# Mutations in an antibody Fv against a Vibrio GreA/GreB domain protein

The starting design is an antibody Fv that sits with loops from both chains against a Vibrio protein containing a transcription elongation factor GreA/GreB C-terminal domain.

Target: MEDIYPYENFDIKRRANIGDRVKFFDEERNKSYQIILVSNKKSNPNDGLISIYSYLGSSIFRLSENDNFELYIFGEKRKYKIKNISHEKTINNKR

Starting design: VH: QVQLVQSGAEVKKPGSSVKVSCKASGGTSSSPYVHWVRQAPGQGLEWMGIIDSDDGYTYYNQRFKGRVTITADESTSTAYMELSSLRSEDTAVYYCARDNSPLGFLPGMSVWGQGTLVTVSS VL: DIVMTQTPLSLSVTPGQPASISCRSSQSLQYKNPNALLHWYLQKPGQSPQLLIYEDSSRASGVPDRFSGSGSGTDFTLKISRVEAEDVGVYYCMQNREFPPTFGQGTKLEIK

The two are predicted to dock like this:
Amino acid sequence: MEDIYPYENFDIKRRANIGDRVKFFDEERNKSYQIILVSNKKSNPNDGLISIYSYLGSSIFRLSENDNFELYIFGEKRKYKIKNISHEKTINNKR
Amino acid sequence: QVQLVQSGAEVKKPGSSVKVSCKASGGTSSSPYVHWVRQAPGQGLEWMGIIDSDDGYTYYNQRFKGRVTITADESTSTAYMELSSLRSEDTAVYYCARDNSPLGFLPGMSVWGQGTLVTVSS
Amino acid sequence: DIVMTQTPLSLSVTPGQPASISCRSSQSLQYKNPNALLHWYLQKPGQSPQLLIYEDSSRASGVPDRFSGSGSGTDFTLKISRVEAEDVGVYYCMQNREFPPTFGQGTKLEIK
């Protein structure tokens, strides 16, 4: 049984999951990035399809908009902010 | 796909320096990172260093003890590797490599240049 | 530096037969994520290296499904279910769990 409220549906903060497109930002370098989270079977980093079991994908998995995450590359800590999480439909997006 | 084209083969004397270029062209590139790897004749692969071509940050394999300098020219989409104080054991094919992944650091080397043979002989 | 040890260093395989190459690291290649930071490359004769498998078991774009990777921790295996003439070359494992990245010494695959 669902409850109907007079307010807009502001219930649940989206958490990044398989099938989501995730946009994130590096403020220090002023660069934006975008990936789609997928399973290992569908992984294709060249097309931006990033497994939730990979280093990058696991660092983003379950985060919400405005959450931060860190990666270590070149012996340096790099900081990123989640800017947007959107649902990709389960049918194949032609892109 | 991004393509990497390297400068031609060189013959050098011991004690001199060599500078190899690596030009990126075509396709989509999602990564500013350029790796350099060498391979002596009949031997395996040896990682030399990396540059972040956006901010110029470099990291070198300590085995080269400061003989390696990696630079990039963003206006020409070209990275350079200079090896100084050359010895005969520096005779090798030198490769540049990049990645097409969004951040380009894992796996790190999915696209390779054709290689540049540097021969050091007296 | 993490030392990568491959076995065998060479093998000769009849076309259509399977091949298996082992890679062992001096320390764990697991990081915070489930996939190990272990990758496989093939260098065909006269060519630059090409990525086959990344993060242990994920095939790179365009790599046939007869290639598979498996393993965890310090022990990893590349398998070719049916070797073809075009598979000739030297296979390298590589880790980038720590810098500098390091390669195994290579396994030369030949057709018998």
């Amino acid at each position: 049984m669902e409850d109907i409220y007079p307010y807009e549906n502001f219930d649940i903060k989206r958490r990044a999951n398989i099938g989501d497109r995730v946009k994130f930002f590096d403020e220090e370098r002023n660069k934006s990035y975008q990936i789609i989270l997928v399973s290992n079977k569908k992984s294709n980093p060249n097309d931006g399809l990033i497994s939730i079991y990979s280093y990058l994908g696991s660092s983003i998995f379950r985060l919400s908009e405005n959450d931060n995450f860190e990666l270590y590359i070149f012996g340096e800590k790099r900081k990123y902010k989640i800017k947007n999480i959107s649902h990709e439909k389960t049918i194949n997006n032609k892109r | 796909q991004v393509q990497l084209v390297q400068s031609g083969a060189e013959v050098k004397k011991p004690g001199s320096s060599v500078k190899v270029s690596c030009k990126a062209s075509g396709g989509t590139s999602s990564s500013p990172y350029v790796h350099w790897v060498r391979q002596a004749p009949g031997q395996g692969l040896e990682w030399m260093g990396i540059i972040d071509s956006d901010d110029g940050y470099t990291y070198y394999n300590q085995r080269f003890k400061g003989r390696v300098t990696i630079t990039a020219d963003e206006s020409t989409s070209t990275a350079y590797m200079e090896l100084s104080s050359l010895r005969s054991e520096d005779t090798a094919v030198y490769y540049c490599a990049r990645d097409n992944s969004p951040l380009g650091f894992l796996p790190g080397m999915s696209v390779w240049g054709q290689g540049t043979l540097v021969t050091v002989s007296s | 530096d993490i030392v990568m040890t491959q076995t065998p260093l060479s093998l000769s395989v009849t076309p259509g037969q399977p091949a298996s190459i082992s890679c062992r690291s001096s320390q764990s290649l697991q990081y915070k994520n489930p996939n190990a930071l272990l990758h496989w490359y093939l260098q065909k004769p006269g060519q630059s290296p090409q990525l086959l498998i990344y993060e242990d078991s994920s095939r790179a774009s365009g790599v046939p499904d007869r290639f598979s990777g498996s393993g965890s921790g310090t022990d990893f295996t590349l398998k070719i279910s049916r070797v073809e003439a075009e598979d000739v070359g030297v296979y390298y494992c590589m880790q980038n769990r720590e810098f500098p990245p390091t390669f195994g010494q290579g396994t030369k695959l030949e057709i018998k």

All structures and binding effects here are computed, not measured. Numbering runs sequentially along each chain.

Heavy-chain D52, D54 and D55 form salt bridges with target R78, K31 and R29, respectively. Heavy-chain Y33 and I50 and light-chain F99 gather around target F74. CDR-H3 lies against target L56, L71 and I73, while CDR-L1 covers target Y53 to Y55. This design is the first lead.

## Heavy-chain F105L and light-chain N33I

Predicted binding falls after these mutations. In the current lead, heavy-chain F105 rests on target L71 and I73, and light-chain N33 on target S54 and Y55. The candidate cannot be placed reliably, and either the lost ring or the lost amide could be responsible.

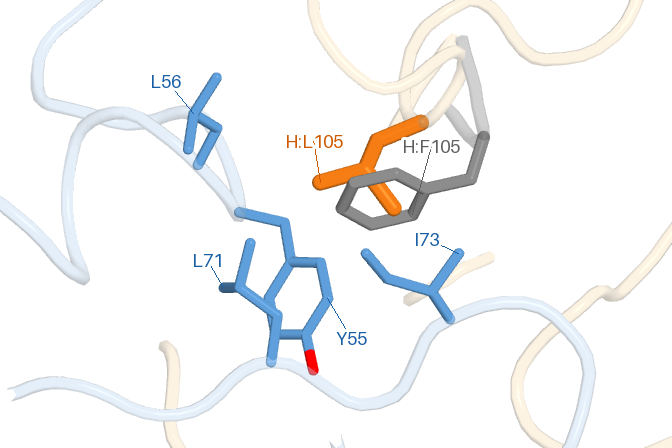
Heavy-chain F105L near target L71 and I73, with the old side chain gray, the new one orange and target residues blue. Only one of the repeated predictions is pictured each time, with dashes for its possible hydrogen bonds; some don't hold up in repeat predictions, and the text doesn't count them.

## Heavy-chain L103D

The expected consequence of L103D is weaker binding. The leucine contacts target L56, whereas the aspartate's position is uncertain. A charge probably suits this nonpolar neighbor poorly, since burying a carboxylate strips away its water.

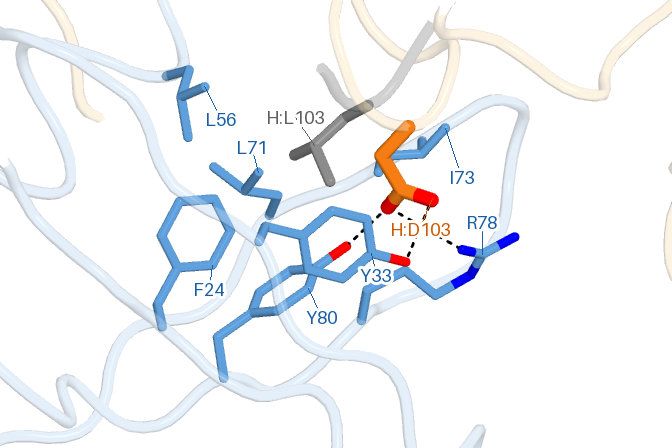
Heavy-chain L103D among target F24, L56, L71 and I73.

## Heavy-chain D52Y and light-chain E55L

For this pair, the prediction is a loss of affinity. Tyrosine cannot reproduce the salt bridge from heavy-chain D52 to target R78, and light-chain E55, beside target S54, becomes nonpolar. No dependable structure shows which matters.

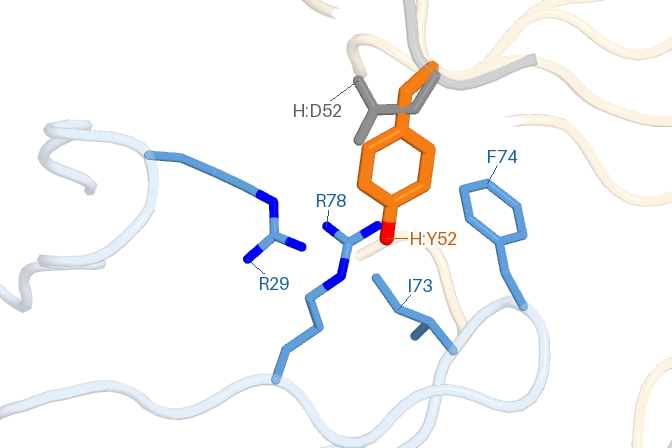
Heavy-chain D52Y, laid onto the earlier design's pose, near target R29, F74 and R78.

## Heavy-chain N100Q and L106K

With these mutations, the Fv is modelled to hold the target less firmly. Heavy-chain N100 originally meets target N46, and heavy-chain L106 meets target Y55. A longer amide or an added charge might disturb the fit, but the new arrangement is unresolved.

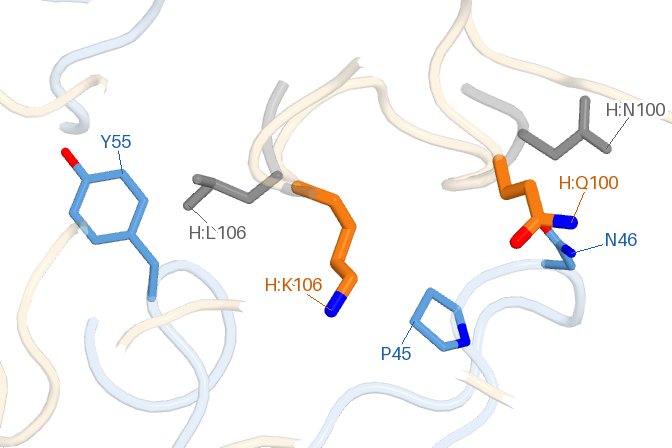
Heavy-chain N100Q and L106K with target P45, N46 and Y55.

## Heavy-chain I50F and light-chain E55L

Applied to the current lead, this pair disfavors predicted binding. Heavy-chain I50 already touches target F74, so a ring might crowd it, though no trustworthy pose confirms this. Light-chain E55L, next to target S54, could also contribute.

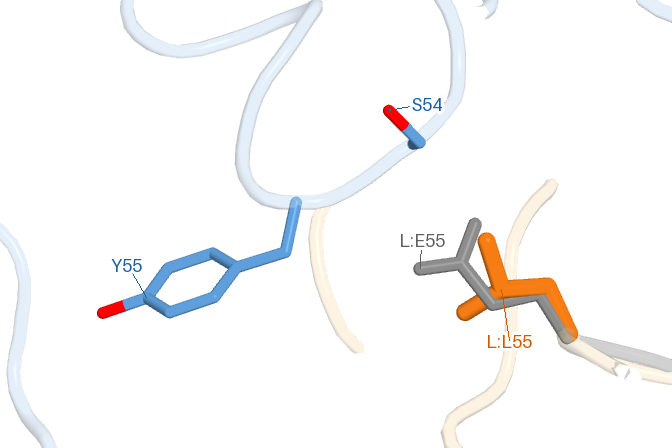
Light-chain E55L, laid onto the earlier design's pose, beside target S54 and Y55.

## Heavy-chain D52R and D54L

The computed verdict on this candidate is detrimental. It removes the acids that pair with target R78 and K31 and introduces a positive charge. Poorer charge matching is a plausible cause, although the geometry is uncertain.

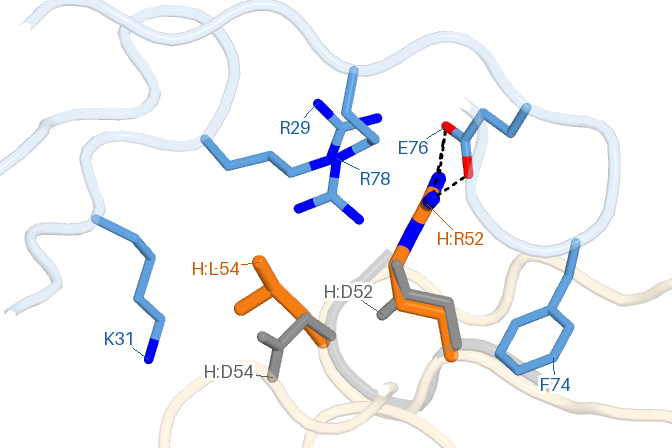
Heavy-chain D52R and D54L near target R29, K31 and R78.

## Light-chain N33I

Modelled binding drops with N33I alone. Asparagine lies against target S54 and Y55, a site that may prefer a polar, less bulky neighbor, but isoleucine yields no reliable pose. This mutation could account for the first candidate's decline, leaving the effect of heavy-chain F105L unknown. The starting design remains the lead.

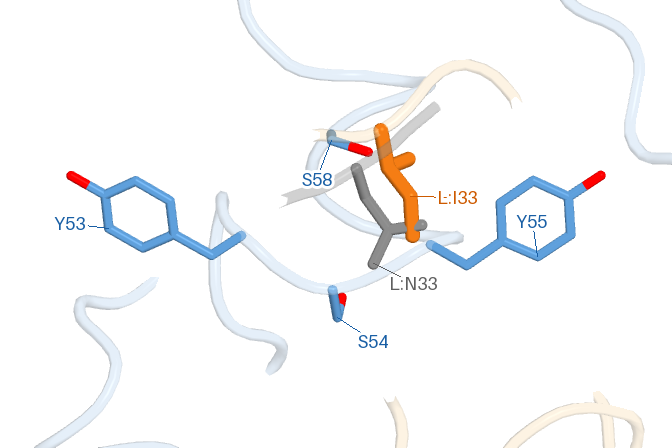
Light-chain N33I beside target Y53, S54 and Y55.

## Heavy-chain Y59L and P102L

The expected consequence of this pair is improved binding. Heavy-chain position 59 trades a glancing contact with target F74 for packing against target E76. Like the proline, heavy-chain L102 only brushes the target, but it also reaches target Q34 and I35. Light-chain N96 gains contact with target F74. Neither mutation can be credited alone, and both pass into the new lead.

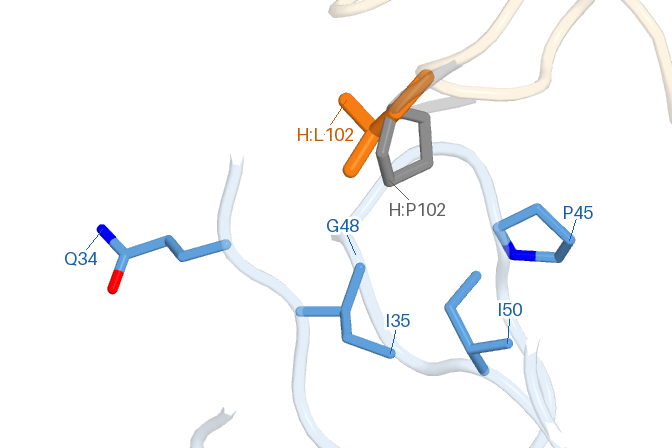
Heavy-chain P102L near target Q34, I35, P45 and G48.

## Heavy-chain L59Y and light-chain F99Y

Here the prediction is a gain of affinity. The restored heavy-chain Y59 lies on target G75 instead of E76. Light-chain Y99 keeps the ring contacts with target F74 and G75 while adding a hydroxyl.

Nearby, heavy-chain Y33 gains packing on target F74 and a hydrogen bond to target R78, and heavy-chain Y57 bonds to the target F74 backbone. Heavy-chain D52 and Y57 lose contact with target R29, as does heavy-chain H35 with target F74. The benefit may come from this rearrangement as a whole. The candidate becomes the current lead, carrying heavy-chain P102L and light-chain F99Y.

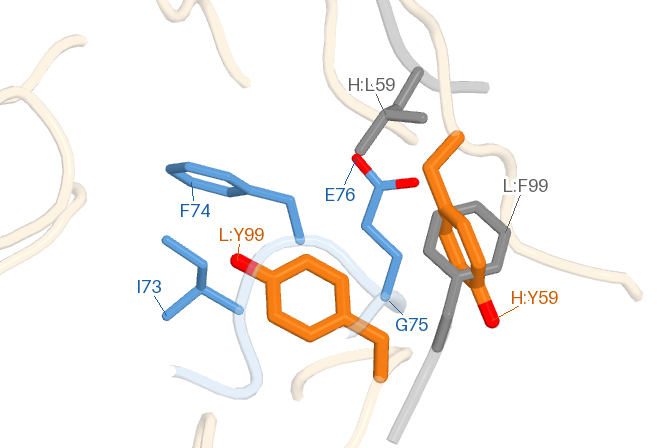
Heavy-chain L59Y and light-chain F99Y around target F74, G75 and E76.

## Heavy-chain F105M

With F105M, the Fv is predicted to hold about as firmly. Methionine retains target L71 and I73, exchanging target L56 and F74 for Y55, while heavy-chain S101 and L103 lose contacts. A flexible hydrophobic side chain apparently can stand in for the ring. The current lead is unchanged.

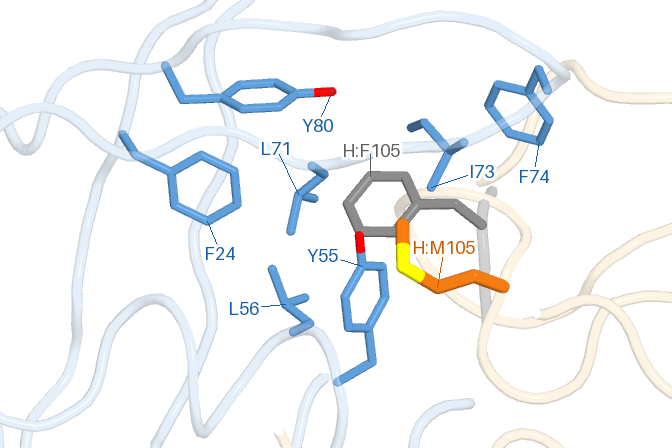
Heavy-chain F105M among target Y55, L56, L71 and I73.

## Light-chain N35L

This mutation strongly disfavors modelled binding. Asparagine packs against target Y53, whereas leucine meets target S54. Light-chain E55 shifts from target S54 to Y55, and heavy-chain S101 loses its backbone hydrogen bond to target N46. The small polar residue likely helps seat CDR-L1, and it stays.

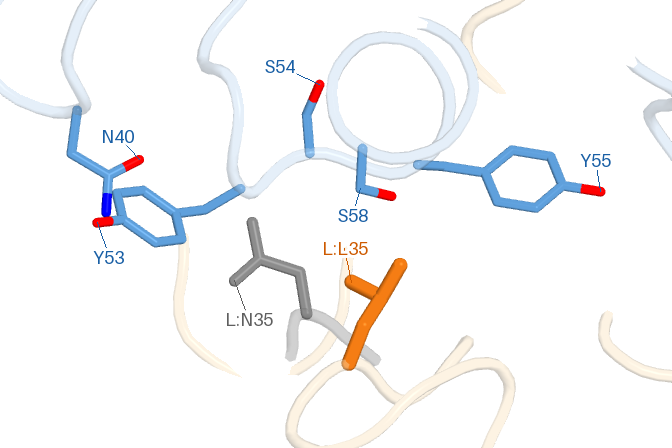
Light-chain N35L near target N40, Y53 and S54.

## Heavy-chain Y59T and light-chain Y54W

The computed verdict on this pair is unfavorable. Heavy-chain T59 gives up packing on target G75 for a hydrogen bond to the target F74 backbone. Light-chain W54 still covers target P45 but lacks tyrosine's hydrogen bond to target S43. Heavy-chain D52 and D54 also release target K31. Any of these losses could outweigh the new bond.

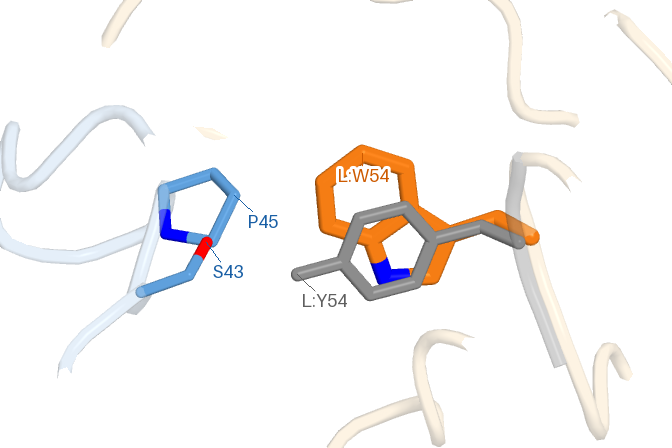
Light-chain Y54W with target S43 and P45.

## Light-chain P34A

Predicted binding rises after P34A. Proline rests on target Y53, while alanine only grazes target Y53, S54, Y55 and S58, so the contacts do not explain the gain. Removing proline's backbone constraint may let the loop settle more comfortably. This candidate becomes the current lead.

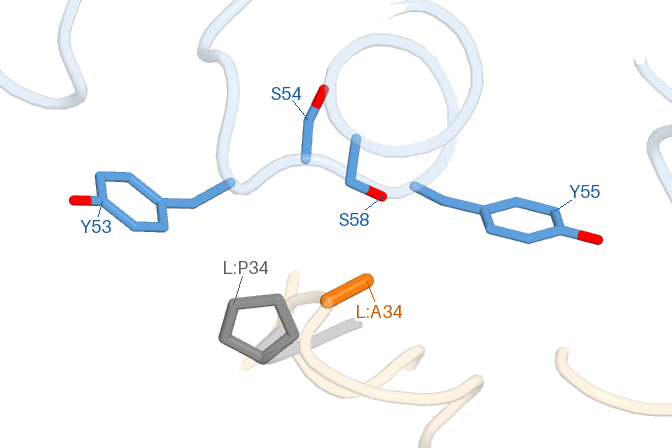
Light-chain P34A beside target Y53, S54, Y55 and S58.

## Heavy-chain N100D and light-chain Y99G

The expected result of these mutations is much weaker binding. Heavy-chain D100 scarcely reaches target N46, which the asparagine packed against, and light-chain G99 abandons target F74 and G75. Other residues close in on target F74, but heavy-chain Y33 and F105 lose it. Both the missing ring and the new charge are possible causes.

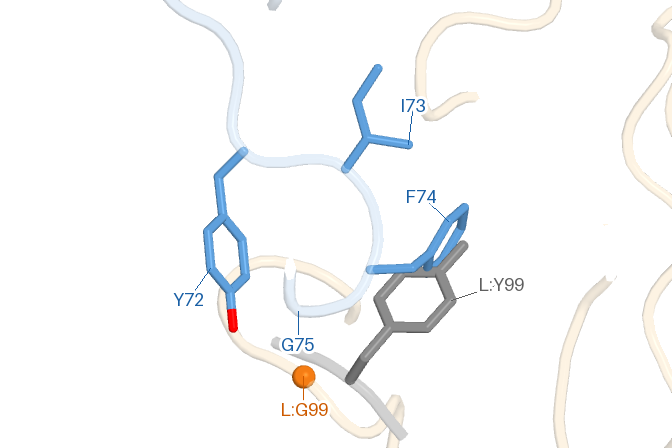
Light-chain Y99G near target F74 and G75.

## Heavy-chain Y59S and G104Y

For this pair, the prediction is a large loss of affinity. Heavy-chain S59 loses the contact with target G75, while heavy-chain Y104 presses on target F74, which glycine only skimmed. Contacts with target K31 and N46 disappear elsewhere. The added bulk may displace neighboring loops, though its effect is not isolated.

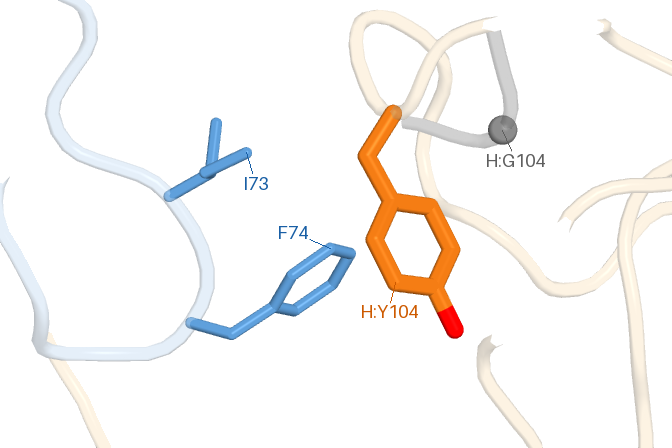
Heavy-chain G104Y beside target I73 and F74.

## Light-chain L37V

With L37V, the modelled grip loosens. Leucine reaches target Y55, but the shorter valine makes no consistent contact, suggesting that length matters here. Heavy-chain D54 also loses its packing on target K31. New contacts from heavy-chain F105 and light-chain Y31 apparently do not compensate.

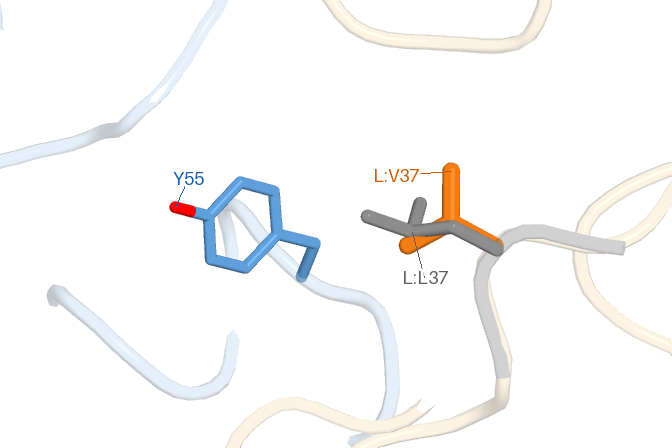
Light-chain L37V with target Y55.

## Heavy-chain G104F and light-chain Y54N

Together, these mutations strongly disfavor predicted binding. Heavy-chain F104 reaches target F24 and Y33, unlike glycine, but light-chain N54 loses both target S43 and P45. Heavy-chain S101 and F105 also slip off target P45 and F74, respectively. The new packing seems a poor exchange for the old, and the current lead stands.

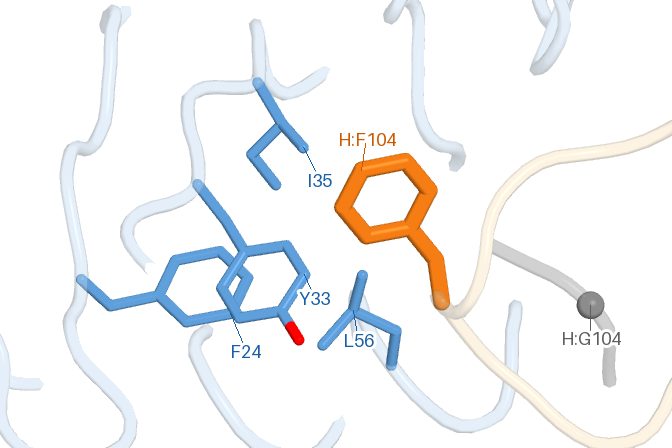
Heavy-chain G104F near target F24 and Y33, with the old binder laid onto the new pose.

## Heavy-chain P102L with light-chain P34A and F99Y

The best design in the series carries these three mutations. It ranks far above the start in predicted binding, and its interface is modelled with confidence.

Final design: VH: QVQLVQSGAEVKKPGSSVKVSCKASGGTSSSPYVHWVRQAPGQGLEWMGIIDSDDGYTYYNQRFKGRVTITADESTSTAYMELSSLRSEDTAVYYCARDNSLLGFLPGMSVWGQGTLVTVSS VL: DIVMTQTPLSLSVTPGQPASISCRSSQSLQYKNANALLHWYLQKPGQSPQLLIYEDSSRASGVPDRFSGSGSGTDFTLKISRVEAEDVGVYYCMQNREYPPTFGQGTKLEIK

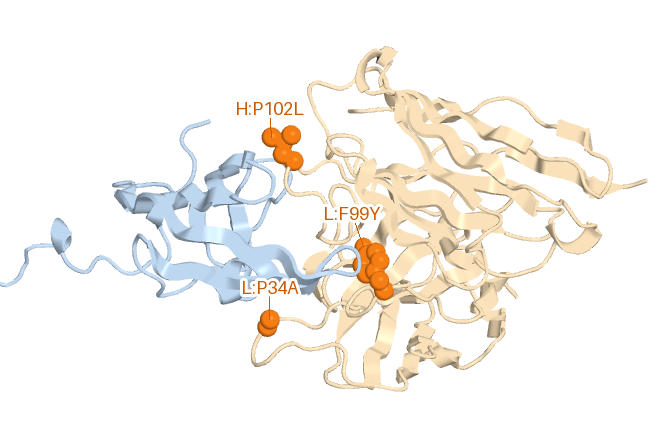
The final complex, with the target pale blue, the binder pale orange and side chains that differ from the start as orange spheres.

## What the target wants from a binder

The predictions favor acids at heavy-chain 52, 54 and 55, facing target R29, K31 and R78. They favor hydrophobic residues against target L56, L71 and I73: leucine at heavy-chain 103, and phenylalanine or methionine at 105. Around target F74 and G75, the best design places tyrosines at heavy-chain 33, 57 and 59 and light-chain 99. Light-chain Y99 and heavy-chain L102 are supported only in combination with other mutations.

On the light chain, the predictions prefer N33, A34, N35 and L37 along target Y53 to Y55, and retain light-chain Y54 against target S43 and P45.

They argue against aspartate at heavy-chain 103, branched hydrophobic residues at light-chain 33 or 35, and shortening light-chain 37. More tentatively, since the evidence comes from paired mutations, they discourage removing the CDR-H2 acids, stripping the ring from light-chain 99, or replacing heavy-chain G104 with an aromatic residue.